Researcher: The surface this antibody Fv covers runs from a strand, across a loop and the helix after it, to a patch near the C-terminus of the target, a ribbon-helix-helix domain-containing protein from Alphaproteobacteria.

Target: MTKLVNKVLFINNRRTSMRLCLTEWKLVDEICKNEHIARNDFIELIENSNSSGLGLTYYTRLFVMLYFYNKSPLGRIKTRRHGIGCQSFVSEIITEMSSSHAA

Starting Fv: VH: QVQLQQSGAELVKPGASVKLSCTPSGFISNNPYIQWVKQRPEQGLEWIGRILLSPGQIKYDPKFQGKATITADTSSNTAYLQLSSLTSEDTAVYYCASERFLGYQPVGMEYWGQGTTVTVSS VL: DIEMTQSPSSLGVSVGEKVTMSCKSSQNLDIDDDEDIELAWYQQKPGQSPKLLIYWASTRASGVPDRFTGTGSGTDFTLTISSVKAEDLAVYYCQQDLFGLPTFGAGTKLELK

What lies against that surface?

Modeller: VH covers the loop at H36 to A38, the helix carrying D41, E44 and L45, and the patch around S88. VL covers the strand at K7, V8 and F10. Binder residues carry VH or VL, all others are the target's, and numbering is sequential along each chain. Every structure and outcome here is a prediction, with no measured affinity behind it.

Researcher: What does VH R50→N in CDR-H2 do?

Modeller: It ranks lower. VH R50 forms a salt bridge with D41, and with the shorter, neutral asparagine the complex has no reliable pose. The lost charge pair may contribute, but there is no trustworthy geometry to inspect.

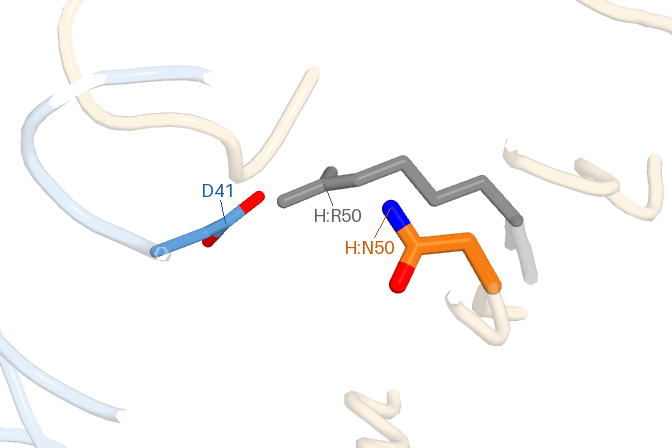
VH R50→N beside target D41, with the old side chain gray, the new one orange and target residues blue. Dashes in these pictures mark polar contacts in a single prediction; the text counts only contacts that most of the models share.

Researcher: And VH G103→I in CDR-H3 with VL D32→E in CDR-L1?

Modeller: The pair is predicted to destabilize the complex. VH I103 only grazes C32 and K33, little more than glycine manages. VL E32 keeps the negative charge but trades the K7 salt bridge for a hydrogen bond to the V8 backbone. Either edit could be responsible.

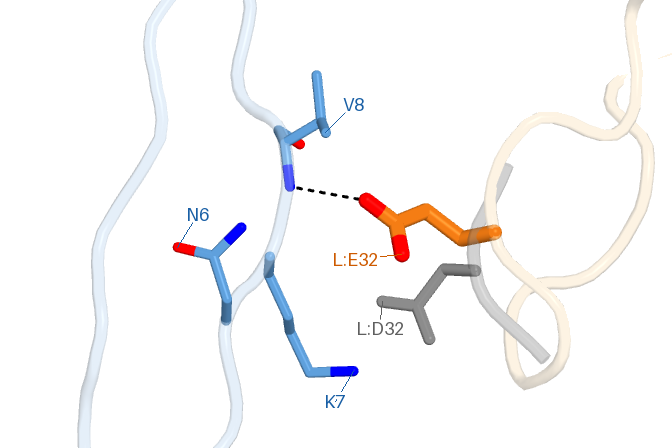
VL D32→E with target N6, K7 and V8.

Researcher: How about VH Q57→Y in CDR-H2 and VL D34→Q in CDR-L1?

Modeller: The ranking holds about level. Tyrosine keeps glutamine's packing on D41 and L45 and its hydrogen bond to E44, and also rests against E44. Perhaps offsetting that, VH S54 loses its bond to S91 and VH P55 leaves L45. VL Q34 gives up only a faint touch on K7.

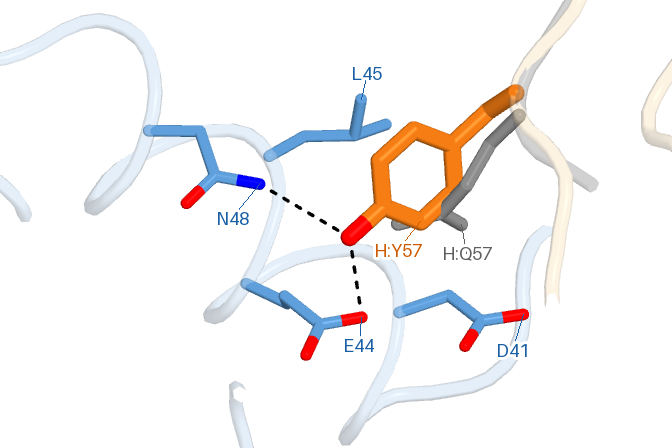
VH Q57→Y with target D41, E44, L45 and N48.

Researcher: What follows from VH S54→D in CDR-H2 with VH F101→I in CDR-H3?

Modeller: This step ranks higher and becomes the parent sequence. Aspartate keeps serine's hydrogen bonds to S88 and S91 and adds packing on S88. Isoleucine holds H36 and I37 and also reaches A38, so a branched side chain may fit this loop better than a flat ring. VH Q57 and VH Y104 gain hydrogen bonds to the backbones of D41 and R39, respectively. The edits share the credit.

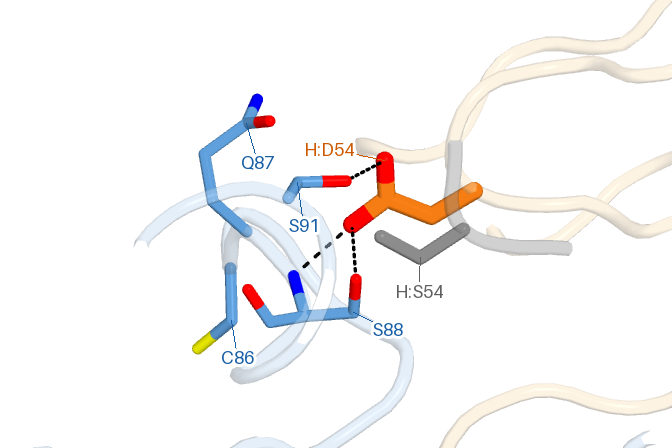
VH S54→D with target C86, Q87, S88 and S91.

Researcher: What about VH Y33→E in CDR-H1 and VL L98→R in CDR-L3?

Modeller: They rank far lower, with no dependable pose. VH Y33 packs on I37 and D41 and hydrogen-bonds to D41 and the A38 backbone, whereas VL L98 merely brushes N40. Losing the ring and putting an acid near D41 is the likelier cause, though that is an inference.

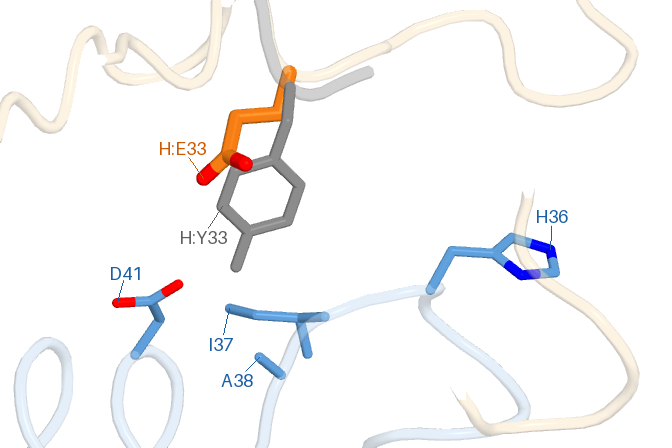
VH Y33→E overlaid on the parent pose, with target H36, I37, A38 and D41.

Researcher: Suppose the edits are VH G103→E and VL L98→S?

Modeller: There is no real change in rank. VH E103 turns a marginal contact into packing, a salt bridge and a backbone hydrogen bond with K33, while VL S98 just skims F10. However, VH E99 now sits near the like-charged D41, and VH Q57 loses its packing there while bonding to the L45 backbone. Gains and losses may cancel.

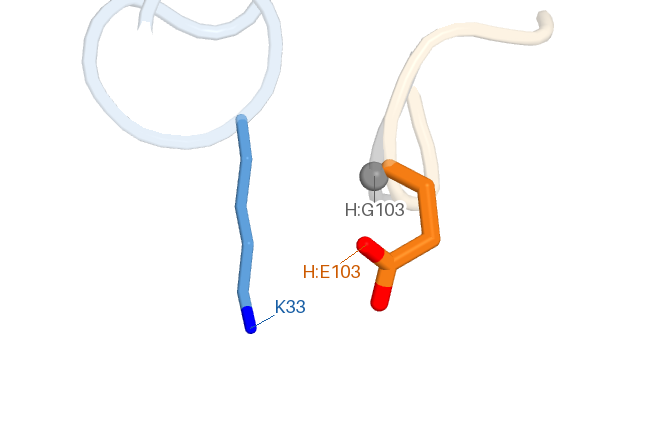
VH G103→E with target K33.

Researcher: What does VH R50→N do in the present parent sequence?

Modeller: Here it ranks about the same. The D41 salt bridge disappears, and asparagine finds no lasting partner. Since the same edit ranks lower in the starting sequence, VH D54 and VH I101 may make that bridge less necessary.

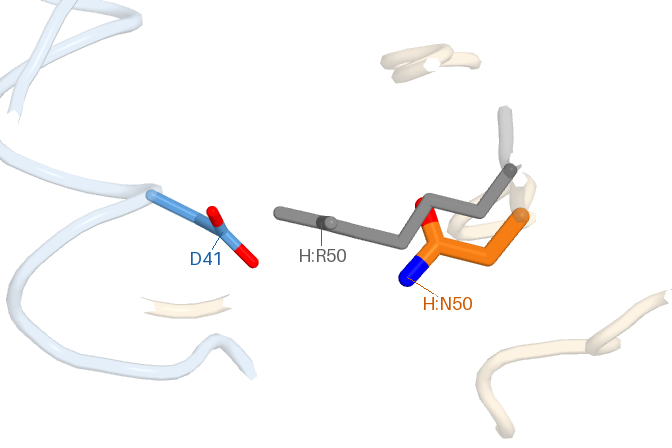
VH R50→N with target D41.

Researcher: And VH R50→G together with VH Y104→W in CDR-H3?

Modeller: That is predicted to destabilize the complex greatly, and the pose becomes uncertain. In the parent sequence, VH Y104 lies against D29, C32 and R39, where tryptophan may be too bulky. Glycine removes the D41 bridge, as the tolerated asparagine does, but could also loosen the antibody's own structure. The effects cannot be separated.

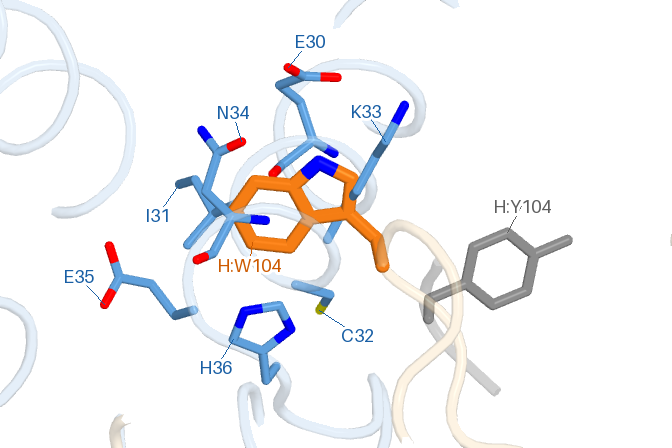
VH Y104→W overlaid on the parent pose, with target residues E30 through H36.

Researcher: How does VH Y33→D fare with VL F99→Y in CDR-L3?

Modeller: It ranks much lower, and no convincing pose emerges. Aspartate removes the ring from I37 and would bring negative charge toward D41, echoing glutamate at this position. VL F99 packs on V8, F10 and R15, and what an added hydroxyl does there remains unclear.

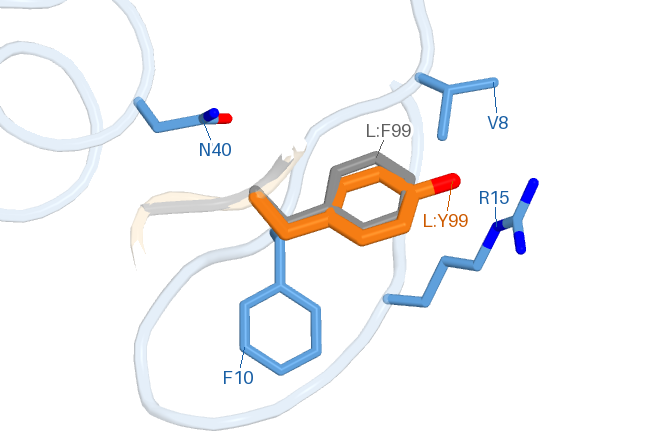
VL F99→Y overlaid on the parent pose, with target V8, F10, R15 and N40.

Researcher: What about VH I101→M with VL F99→E?

Modeller: The variant ranks lower. Methionine preserves the contacts with H36, I37 and A38. Glutamate keeps F10 but loses V8 and R15, and VL L98 replaces VL L101 against F10. A charge beside this hydrophobic patch may be costly, although methionine's flexibility could matter too.

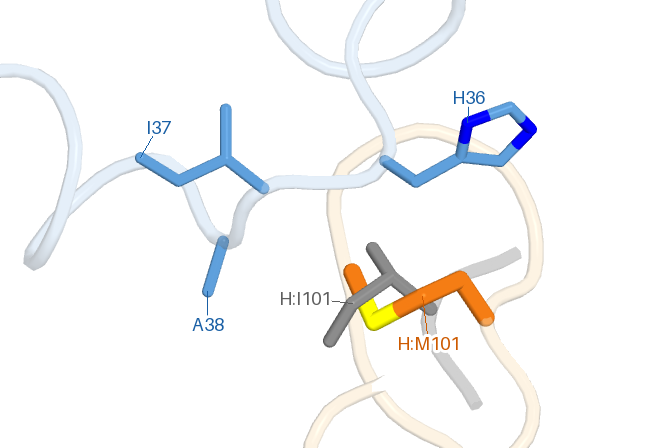
VH I101→M with target H36, I37 and A38.

Researcher: Next, VH Y33→W with VL L101→V in CDR-L3?

Modeller: Predicted destabilization is the result. Tryptophan still packs on D41 but loses I37 and tyrosine's hydrogen bonds, while the shorter valine no longer holds F10. VH L52 also leaves I37, and packing is lost from VH D54 and VH Q57. New contacts from VH S29 to H36 and VH Q57 to N48 apparently fail to compensate.

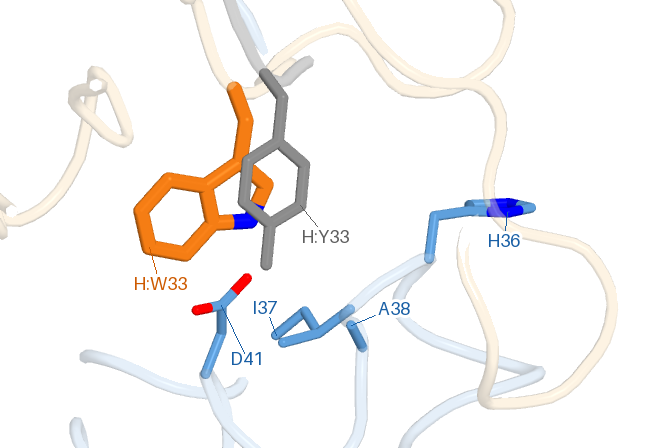
VH Y33→W with target H36, I37, A38 and D41.

Researcher: And if VH Y33→W is paired with VL F99→Y?

Modeller: This also ranks lower. VL Y99 retains only F10, and tryptophan again keeps only its packing on D41, with VH L52 losing I37. The same losses alongside different VL edits suggest that this site needs tyrosine's shape and hydroxyl, beyond simply an aromatic ring.

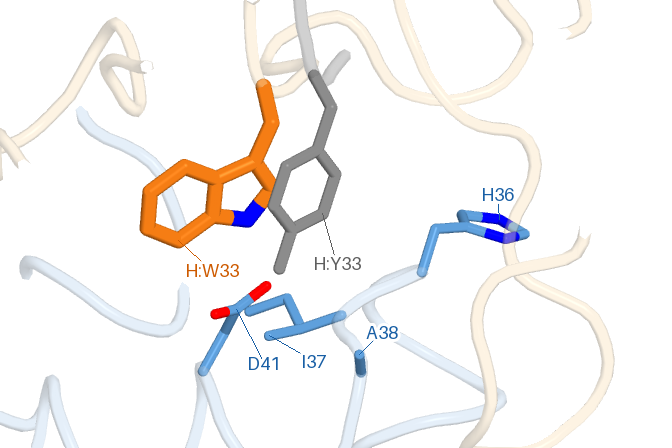
VH Y33→W, in the variant with VL F99→Y, beside target H36, I37, A38 and D41.

Researcher: What comes of VH N31→D in CDR-H1 with VH D54→Y?

Modeller: The rank is essentially unchanged. Tyrosine exchanges the hydrogen bonds to S88 and S91 for packing along G85, S88 and S91, so this patch seems to accept either kind of contact. VH D31 lightly touches H36 and VH P32 settles against it, while VH Q57 lets go of D41.

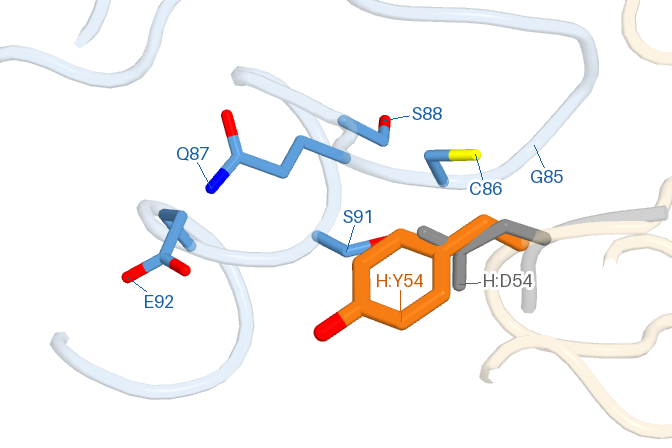
VH D54→Y with target G85, S88, S91 and their neighbours.

Researcher: What does VL D32→N do alone?

Modeller: It is predicted to stabilize the complex, and it enters the parent sequence. The K7 salt bridge gives way to packing on K7 and V8 and a hydrogen bond to the V8 backbone. Glutamate also reaches that backbone, in a pair that ranks lower, so asparagine's advantage may lie in its neutrality and closer packing.

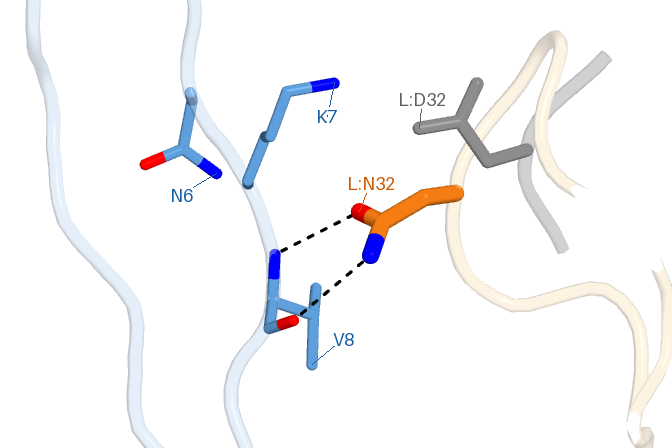
VL D32→N with target N6, K7 and V8.

Researcher: How about VH P106→R in CDR-H3 with VL F99→T?

Modeller: Together they rank higher, and both are carried forward. Where proline hardly meets A38, arginine packs on it and forms a salt bridge with D41, which VH K59 releases. VL F99 by now packs only on F10, and threonine keeps that contact. Positive charge beside D41 is a plausible source of the gain, but neither edit is isolated.

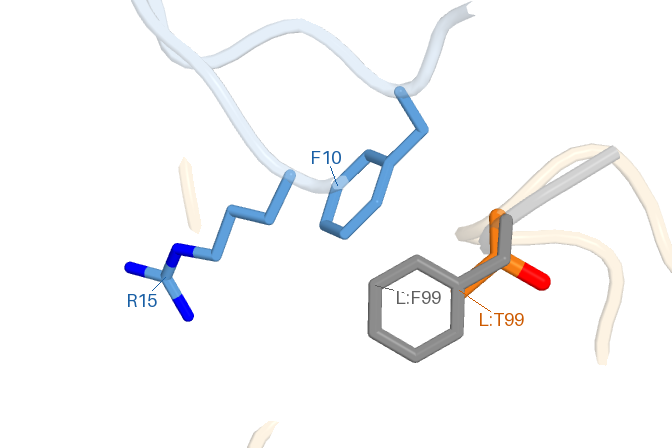
VL F99→T with target F10 and R15.

Researcher: And VL G100→N in CDR-L3?

Modeller: It ranks alongside the parent sequence. Glycine makes no stable contact, whereas asparagine packs on N40 and hydrogen-bonds to D41, and VL I31 gains F10. The contacts do not explain why this brings no benefit.

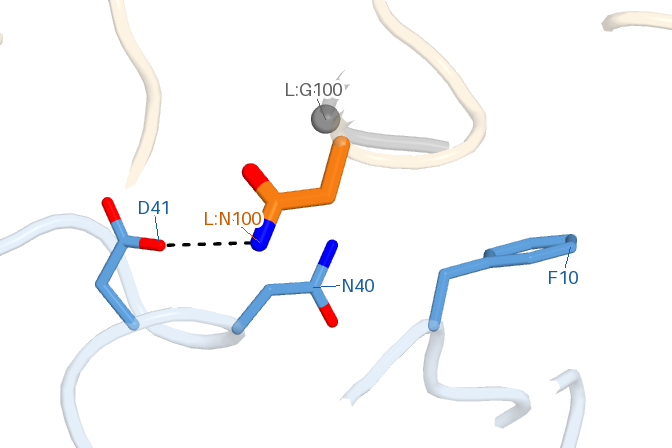
VL G100→N with target F10, N40 and D41.

Researcher: What happens with VH P55→V and VH Q57→L, both in CDR-H2?

Modeller: Predicted stability stays about the same. Valine covers L45 as proline does. Leucine keeps the packing on D41 and L45 but cannot make glutamine's hydrogen bonds, while VH N30 and VH P32 pick up H36. With tyrosine also tolerated at VH 57, packing may matter more there than a particular polar group.

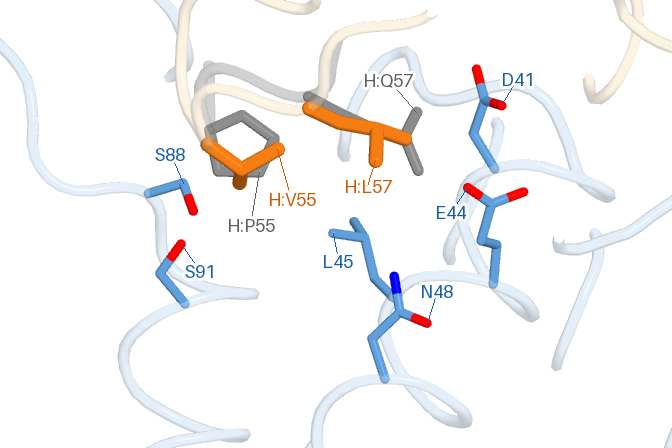
VH Q57→L and VH P55→V with target D41, E44, L45, N48, S88 and S91.

Researcher: What about VH N30→T in CDR-H1 with VL G100→N?

Modeller: The pair ranks neither higher nor lower. Threonine, like asparagine, only brushes H36. VL N100 again bonds to D41, but VH R50 loses its salt bridge there, which may amount to exchanging one partner for another.

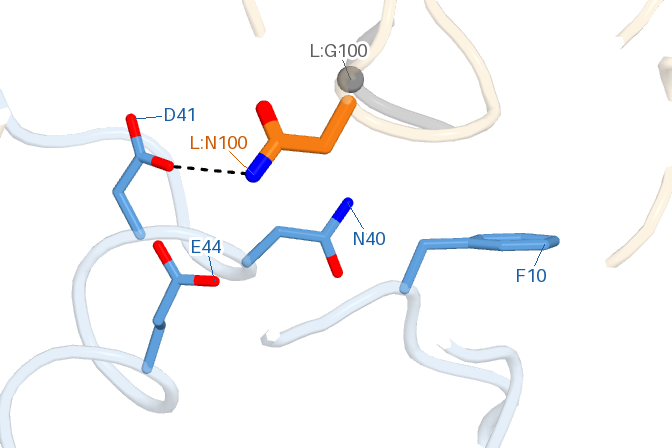
VL G100→N with target F10, N40, D41 and E44.

Researcher: Which design is the best overall?

Modeller: The one carrying VH S54→D, VH F101→I, VH P106→R, VL D32→N and VL F99→T. It ranks far higher than the start, with a confidently predicted interface.

Final Fv: VH: QVQLQQSGAELVKPGASVKLSCTPSGFISNNPYIQWVKQRPEQGLEWIGRILLDPGQIKYDPKFQGKATITADTSSNTAYLQLSSLTSEDTAVYYCASERILGYQRVGMEYWGQGTTVTVSS VL: DIEMTQSPSSLGVSVGEKVTMSCKSSQNLDINDDEDIELAWYQQKPGQSPKLLIYWASTRASGVPDRFTGTGSGTDFTLTISSVKAEDLAVYYCQQDLTGLPTFGAGTKLELK

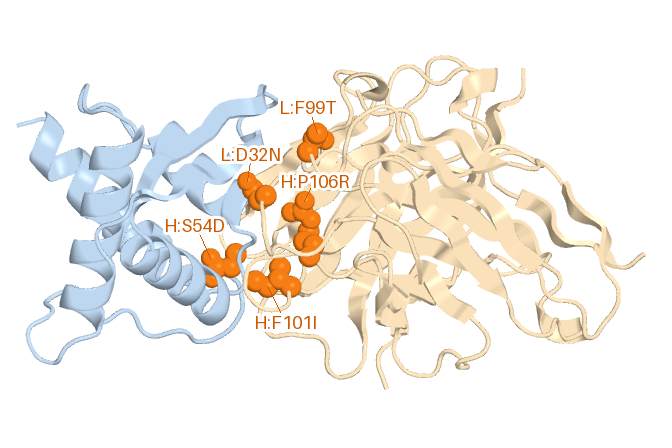
The final complex, with the target pale blue, the binder pale orange and side chains that differ from the start as orange spheres.

Researcher: What does this target want from a binder?

Modeller: The predictions favor an interface centred on H36 to D41. They favor tyrosine at VH 33, bonding to D41 and the A38 backbone, hydrophobic side chains at VH 52 and VH 101 against the loop, and tyrosine at VH 104 against D29, C32 and R39. Positive charge suits the acidic helix: VH R50 and VH R106 meet D41, although the former is sometimes dispensable, and VH K59 meets E44.

On the strand, they favor a neutral amide at VL 32 against K7 and V8, with VL E35 pairing with K7 and R39. F10 takes uncharged packing, for which threonine at VL 99 suffices. VH 54, 55 and 57 appear more permissive.

The edits to avoid, though seen only in pairs, are acids or tryptophan at VH 33, glutamate at VL 99, and glycine at VH 50 combined with tryptophan at VH 104. Extra contacts at VH 103 or VL 100 bring no predicted gain in these variants.